# Side-chain substitutions in a minibinder against a Rhizobium holin

The target is a holin from Rhizobium.

Target sequence: MPQGGRMNSTKITNYIFYGLAILSSLVGGLQLFDWSAFLTKDQTIAVMSGINAFGAIIKGWIATAEVMAKQIAAAQVAQ

Starting binder sequence: SPVDDIEDASEDLVDFAKDVAENADGEEAVAILEIAISALDALLDIADGAAEAGSSDEIERIVRIFTKARSSYEDIIEKIRSR

The two are predicted to dock like this:
């Protein structure tokens, strides 16, 4: 079935969300790490701000992936 | 520990790259992996900055984890392009 060179929308959706879940886990680990044990308060804030900005990019990718999944499903219905 | 969790997730990200390499055509696979490398480069920028500011064995381990994942991505991309 999948080896016929065609992917269904369920596989595409799972694939996209699997990658995003892994990136979310990386962000989670970085957020749990105690940067303040090794850095000043200002440096810790800068590092955490970078981590949170990266997390916001992941959330944007999730929203984009959801739009794309809906567009693929709509196109399949139209065909 | 958080560093162990980061390492596990980083290994999962490399496994994801292998799965993409098997399930997408070469051009699509490379495009996806180049985006993931951009994500790793952003994380490396954060970790390298932290290591420069206040070097510790723990922060340096995080840098090594991301560097290894990036190197694995480069190896997988090279294999795709050589097929």
């Amino acid at each position: 079935m999948p080896q016929g060179g065609r992917m269904n929308s369920t596989k595409i959706t799972n694939y996209i969300f699997y990658g995003l879940a892994i990136l979310s886990s990386l962000v989670g680990g970085l957020q749990l790490f105690d940067w303040s044990a090794f850095l000043t308060k200002d440096q810790t804030i800068a590092v955490m701000s970078g981590i949170n900005a990266f997390g916001a990019i992941i959330k944007g990718w999730i929203a984009t992936a959801e739009v794309m999944a809906k567009q693929i499903a709509a196109a399949q219905v139209a065909q | 520990s958080p560093v162990d969790d980061i390492e596990d997730a980083s290994e999962d990200l490399v496994d994801f790259a292998k799965d993409v390499a098997e399930n997408a055509d070469g051009e699509e696979a490379v495009a996806i992996l180049e985006i993931a490398i951009s994500a790793l480069d952003a994380l490396l920028d954060i970790a390298d900055g932290a290591a420069e500011a206040g070097s510790s064995d723990e922060i340096e381990r995080i840098v090594r984890i991301f560097t290894k994942a990036r190197s694995s991505y480069e190896d997988i991309i090279e294999k795709i392009r050589s097929r």

All structures and effects described here are computed predictions, and none has been confirmed by experiment.

## The surface around target I22, L30 and F33

Step 1 applies A9T+E58F to the starting design, which is the current lead. Binder A9, in helix 1, rests on target S25 and L26, and binder E58, in helix 3, meets target F33 and F38. The model estimates that the pair diminishes binding. F58 keeps the same partners, while T9 adds target I22 as binder D12 loses it. Crowding by the branched threonine is possible, but either substitution could be responsible.

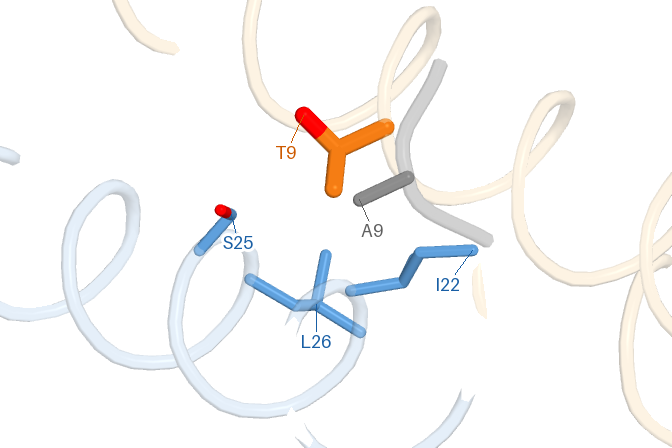
Binder A9T near target I22, S25 and L26, with the old side chain gray, the new one orange and target residues blue. In every panel, a dashed line is a polar contact in that particular model; a bond that most other predictions lack is treated as absent in the text.

Step 2 is P2L+I62V. Binder P2, at the start of helix 1, touches target L32 and F33, and binder I62, in helix 3, touches target F33 and W35. Predicted binding deteriorates sharply versus the current lead. The model cannot place this variant reliably, so contacts offer no explanation, although both substitutions alter the surroundings of target F33.

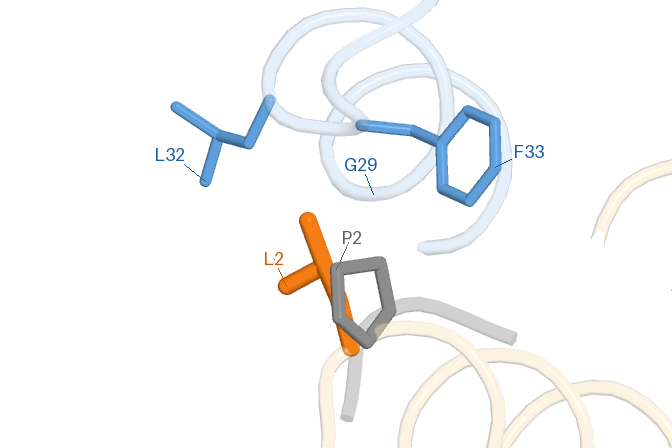
Binder P2L near target G29, L32 and F33.

Step 3, L13Q+F66Q, replaces binder L13, which lies against target I22 and L23, and binder F66, which lies against target L30. The predicted effect on binding is a reduction. Q13 retains only target I22, and Q66 merely grazes target L26 and L30. Polar amides probably cover this greasy surface poorly, and gains elsewhere, including a hydrogen bond from binder N23 to target Y15, do not compensate.

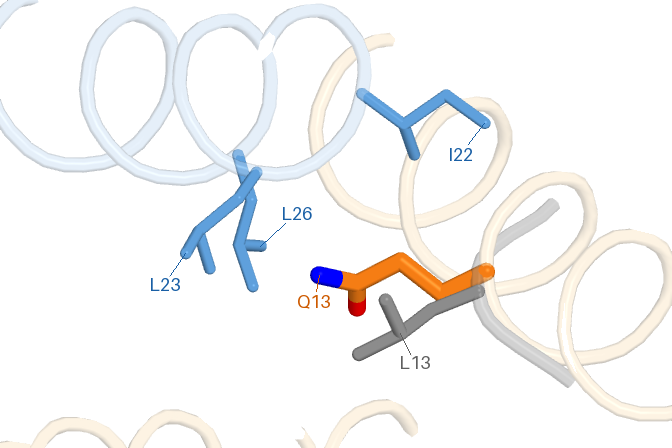
Binder L13Q near target I22, L23 and L26.

Step 4 combines I59Q+I62V in helix 3. Binder I59 sits among target F33, W35, F38 and L39, and binder I62 shares the first two. In this variant, predicted recognition of the target is far poorer than in the current lead. No dependable bound structure emerges. Making one isoleucine polar and shortening the other plausibly undermines packing in this aromatic cluster. I62V is common to steps 2 and 4, but is not tested alone.

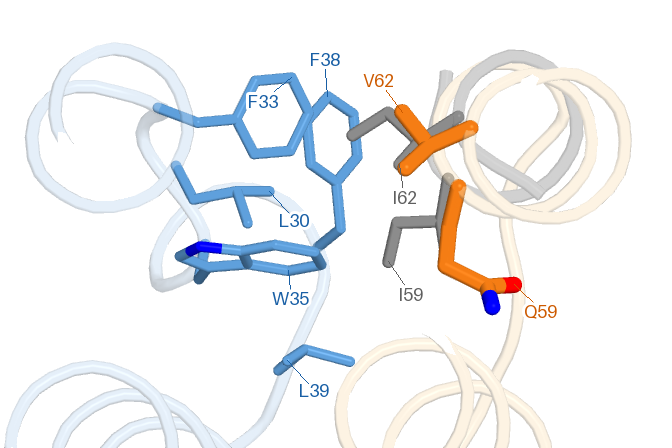
Binder I59Q+I62V near target L30, F33, W35, F38 and L39.

## Helix 1 and the target's N-terminal region

Step 5 is D12K+N23D, both in helix 1. Binder D12 contacts target I22, and binder N23 only brushes target M7. With this pair, the predicted affinity for the target rises, and the variant becomes the current lead. K12 still contacts target I22, while D23 rests against target Y15 and hydrogen-bonds to it. A carboxylate suits the tyrosine hydroxyl, and lysine offers isoleucine a longer aliphatic stem, but their contributions cannot be separated.

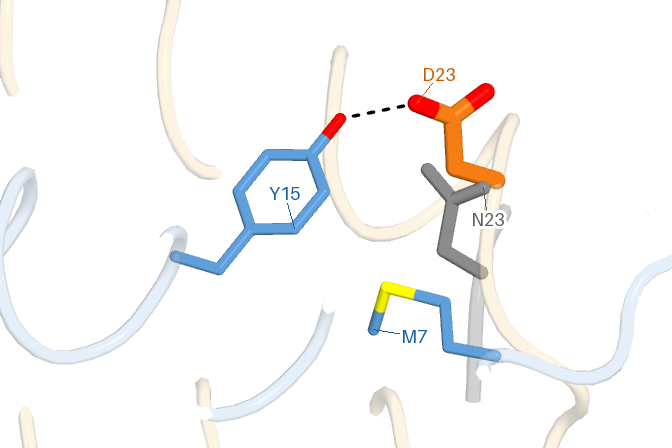
Binder N23D near target M7 and Y15.

Step 6 makes the single substitution E28D in helix 2, where binder E28 touches target I12. The predicted affinity is about equal to that of the current lead, so E28 stays. D28 forms a salt bridge with target R6 in place of the I12 contact. The exchange may simply balance, since exposed ion pairs often contribute little.

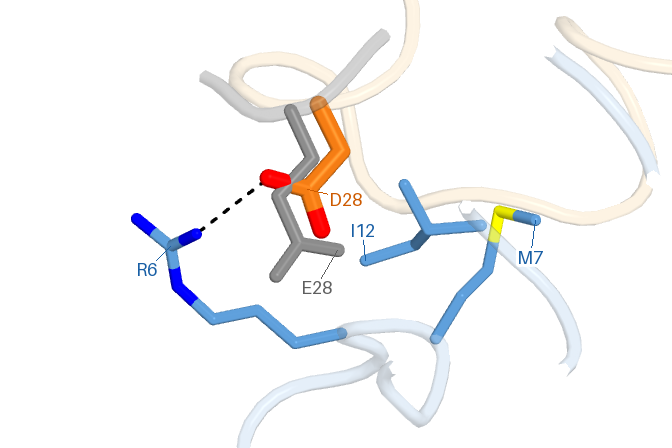
Binder E28D near target R6, M7 and I12.

Step 7 is D23Q+I46V. Binder D23 hydrogen-bonds to target Y15, and binder I46, in helix 2, covers target G50 and I51. The model estimates that these substitutions weaken binding. Q23 still touches target Y15 but loses the hydrogen bond, while V46 keeps both partners. The lost bond may matter, or valine may fill the space over the target glycine less completely.

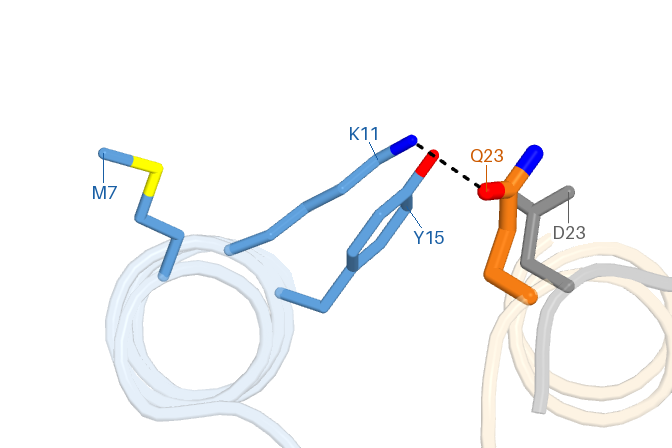
Binder D23Q near target M7, K11 and Y15.

Step 8, S10T, alters a helix 1 residue that only skims target L26. Predicted binding holds roughly steady, and the current lead is retained. T10 is just as marginal, which suggests that its extra methyl group finds little to bury. Binder I62 also loses contact with target W35, without evident cost.

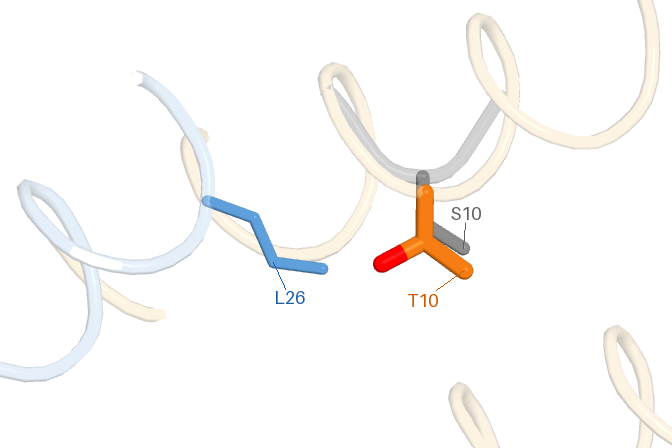
Binder S10T near target L26.

## Helix 3 and its neighbors

Step 9 is K12F+I62M. Binder K12 lies along target I22, and binder I62 meets target F33 and W35. The predicted effect on binding, judged against the current lead, is a reduction. Both new residues keep these partners, but binder E58 loses target F38 and binder I59 loses target L39. Methionine may disturb the seating of helix 3, although a cost from replacing the lysine is also possible.

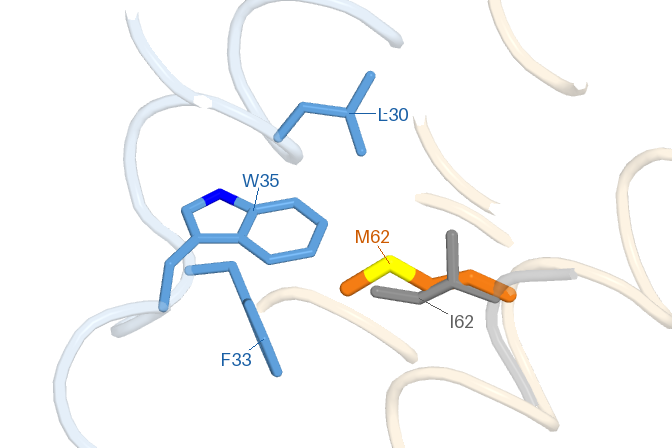
Binder I62M near target L30, F33 and W35.

Step 10, E58M+F66D, changes binder E58, beside target F33 and F38, and binder F66, which in the current lead covers target L26 and L30. Predicted recognition of the target is much poorer in this variant. Its bound position is too uncertain for contacts to be assigned. Placing a charge against two leucines is a likely penalty, consistent with the decline seen with Q66 in step 3, though neither substitution is isolated.

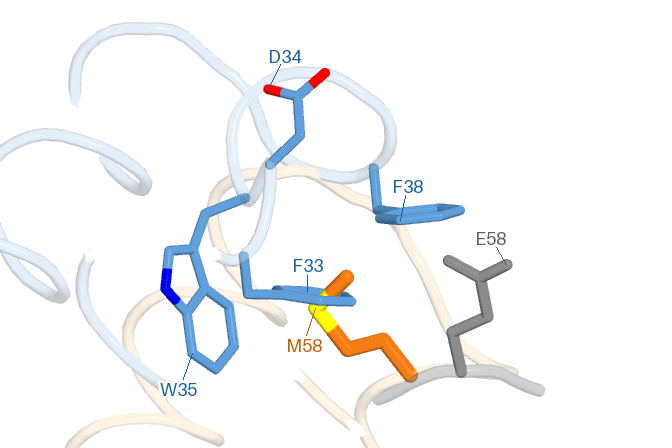
Binder E58M near target F33, D34, W35 and F38, with the variant laid onto the earlier design's pose.

## Helix 2 and the flanking contacts

Step 11 is D23N+A39P. Binder D23 hydrogen-bonds to target Y15, and binder A39, midway along helix 2, touches target L23 and F54. With these substitutions, the modelled affinity falls. N23 has only glancing contact with target M7 and Y15, and binder D19 takes over the hydrogen bond. P39 keeps the alanine's partners, but proline lacks a backbone amide hydrogen and may strain the helix.

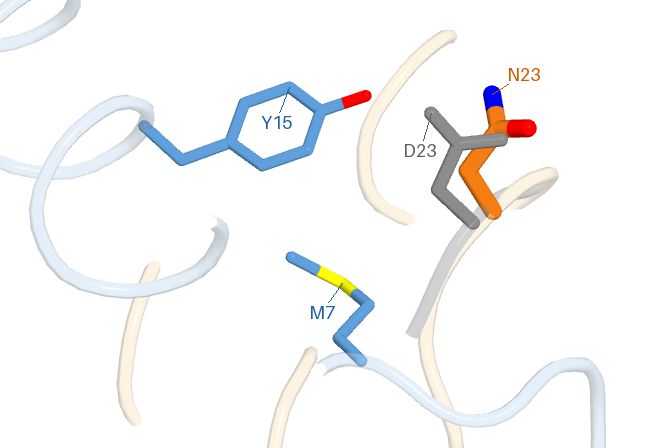
Binder D23N near target M7 and Y15.

Step 12 makes A36M alone, at a helix 2 position with no consistent target contact. The predicted affinity exceeds that of the current lead, and the variant takes its place. M36 reaches target G19 and L23. Because glycine leaves a hollow on a helix surface, the long, flexible methionine probably fills space that alanine cannot reach. In addition, binder E27 and E28 gain target Q76, and E28 gains target I72.

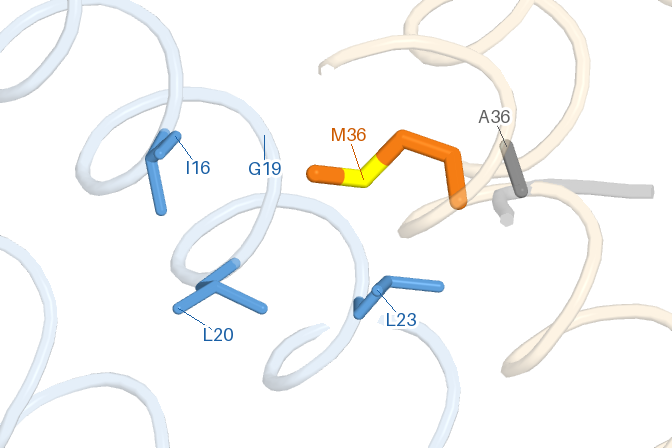
Binder A36M near target I16, G19, L20 and L23.

Step 13 is E28W+I59L. Binder E28 now contacts target R6, M7, I12, I72 and Q76, with a salt bridge to R6 and a hydrogen bond to the M7 backbone. Binder I59 contacts target F33, W35, F38 and L39. The model estimates that the pair greatly diminishes binding. W28 retains only target I12, L59 loses target L39, and binder E27, A31 and I32 also shed contacts. A bulky indole probably cannot replace a carboxylate in this polar network, though leucine's different branching may add to the loss.

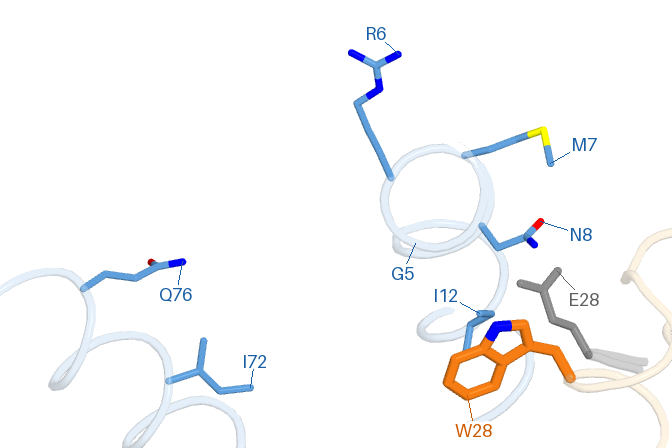
Binder E28W near target G5, R6, M7, N8, I12, I72 and Q76.

Step 14 combines I6M+A39G. Binder I6, in helix 1, lies over target L26, G29 and L30, and binder A39 touches target L23 and F54. Predicted binding improves over the current lead, and both substitutions are carried forward. M6 keeps the same partners, whereas G39 only lightly touches target L23, F54 and W61. Binder I32 gains target Y15, binder M36 gains target L20 and binder L43 gains target L26, while binder E27 loses target Q76 and binder I62 loses target W35. Removing a methyl group may let helix 2 settle closer, or methionine may fit better over target G29.

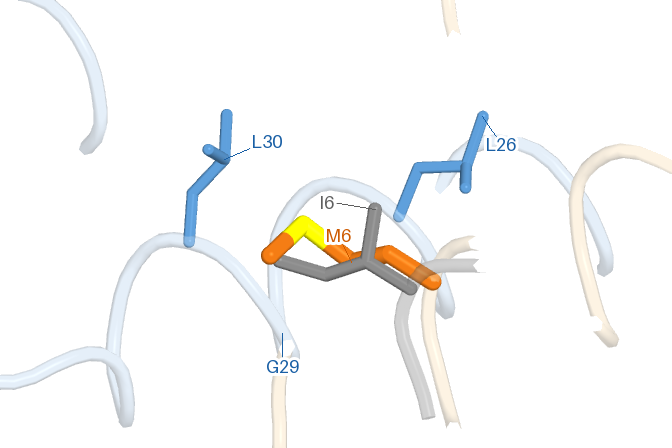
Binder I6M near target L26, G29 and L30.

Step 15 is D23S. Binder D23 now has a salt bridge to target K11 as well as its contact and hydrogen bond with target Y15. The predicted effect on binding is essentially neutral, and D23 is kept. S23 preserves both interactions with the tyrosine but lacks the salt bridge, suggesting that the negative charge is dispensable here.

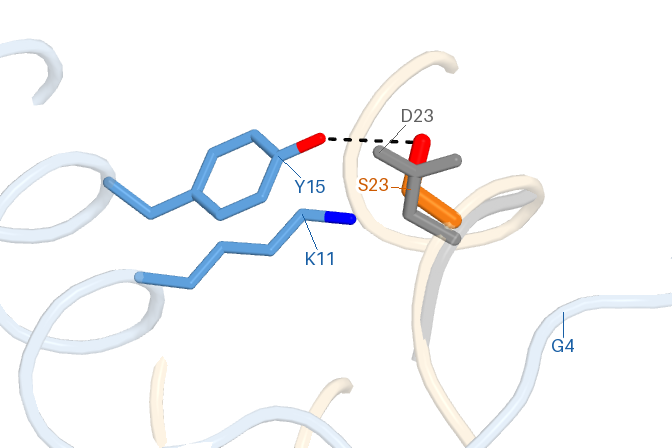
Binder D23S near target G4, K11 and Y15.

Step 16 is A24V+A50M. Binder A24, in the loop after helix 1, touches target M7, and binder A50, in helix 2, touches target W35. Predicted recognition of the target is far poorer than in the current lead. V24 contacts target I12 and Y15 instead, and M50 adds target L39 and V47. Meanwhile, binder M6, K12 and D25 lose target L26, I22 and G5, respectively. Despite some new contacts elsewhere, one or both larger side chains appear to push the binder out of position.

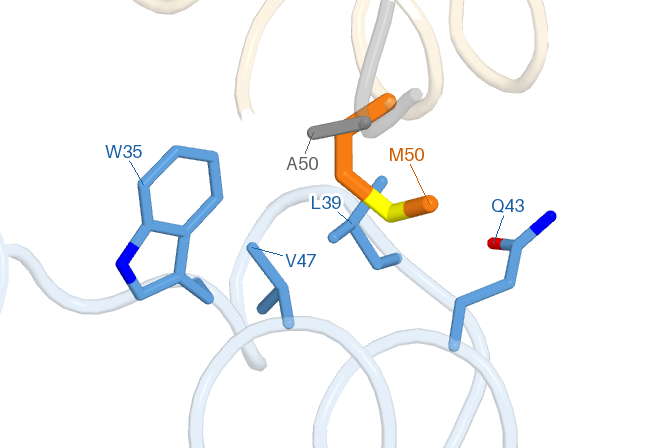
Binder A50M near target W35, L39, Q43 and V47.

Step 17, A9G+D23N, changes binder A9, which touches target L26, and binder D23, which engages target K11 and Y15. With this pair, the predicted affinity stays about where it was, and the current lead stands. Both new residues make only faint contacts, and binder D19 again supplies the hydrogen bond to target Y15. This tolerance of N23 points toward the proline in step 11, and toward V46 in step 7 and K12 in step 5, although the backgrounds differ.

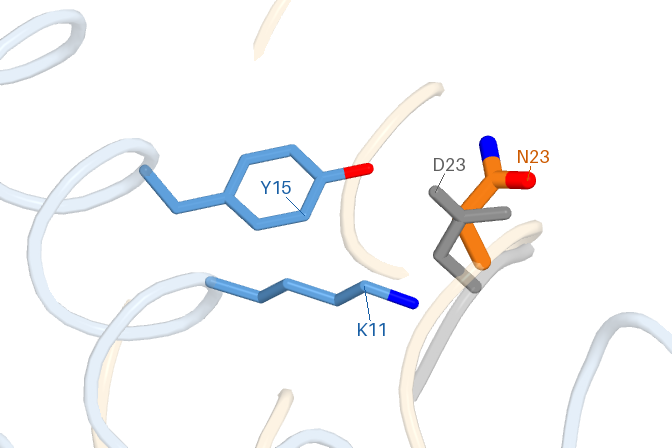
Binder D23N near target K11 and Y15.

Step 18 is L43Y+A50I, both in helix 2. Binder L43 lies against target L26 and F54, and binder A50 against target W35. The predicted affinity trails that of the current lead by a wide margin. Y43 contacts target V27, L30, I51 and F54 and hydrogen-bonds to the backbone of target I51 and G55, while I50 adds target L39 and V47. However, binder E28, M36 and I59 lose target I72, L23 and L39, respectively. As in step 16, added bulk may wedge the surfaces apart, with position 50 a shared but unproven suspect.

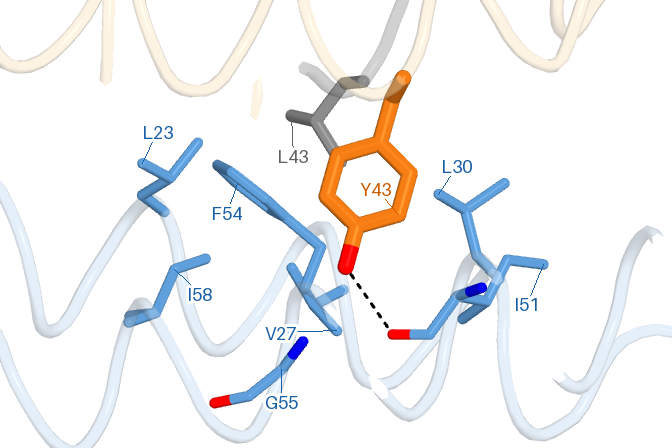
Binder L43Y near target L23, V27, L30, I51, F54, G55 and I58.

## What the predictions favor at this interface

The best design is the step 14 variant, carrying I6M+D12K+N23D+A36M+A39G. Its interface is modelled with confidence, and its predicted binding is far better than that of the starting design.

Final binder sequence: SPVDDMEDASEKLVDFAKDVAEDADGEEAVAILEIMISGLDALLDIADGAAEAGSSDEIERIVRIFTKARSSYEDIIEKIRSR

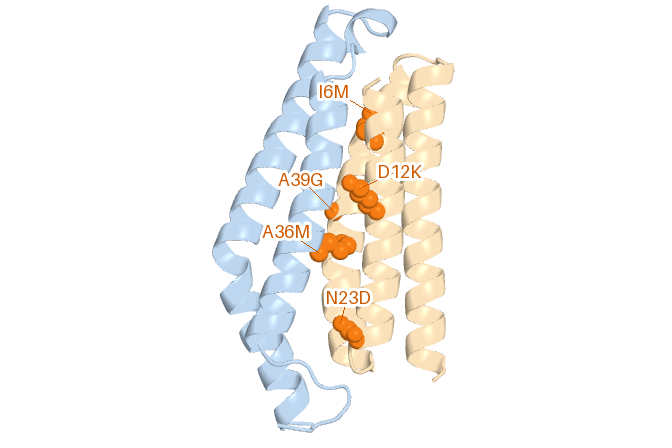
The whole final complex, with the target pale blue, the binder pale orange and side chains that differ from the start as orange spheres.

The predictions favor a broad, closely fitted hydrophobic surface. Binder M6, L13, F16, M36 and F66 cover the target helix from Y15 to L30, and methionine at binder position 36 is the only gain traced to a single substitution. Binder L43 and I46 supply aliphatic packing around target G50, I51 and F54. Isoleucines at binder positions 59 and 62 suit the aromatic cluster of target F33, W35 and F38, as every variant replacing either has weaker predicted binding.

Small residues are favored at binder positions 9, 39 and 50. At the polar edge, binder position 28 accepts either acidic residue near target R6, and position 23 tolerates aspartate, serine or asparagine near target Y15. Lysine at binder position 12 is retained beside target I22.

With the caveat that these inferences come from paired substitutions, the predictions argue against polar or charged residues at binder positions 13, 59 and 66, proline within helix 2, and added bulk at positions 28, 43 and 50. Extra local contacts are not favored when they cost packing across the rest of the interface.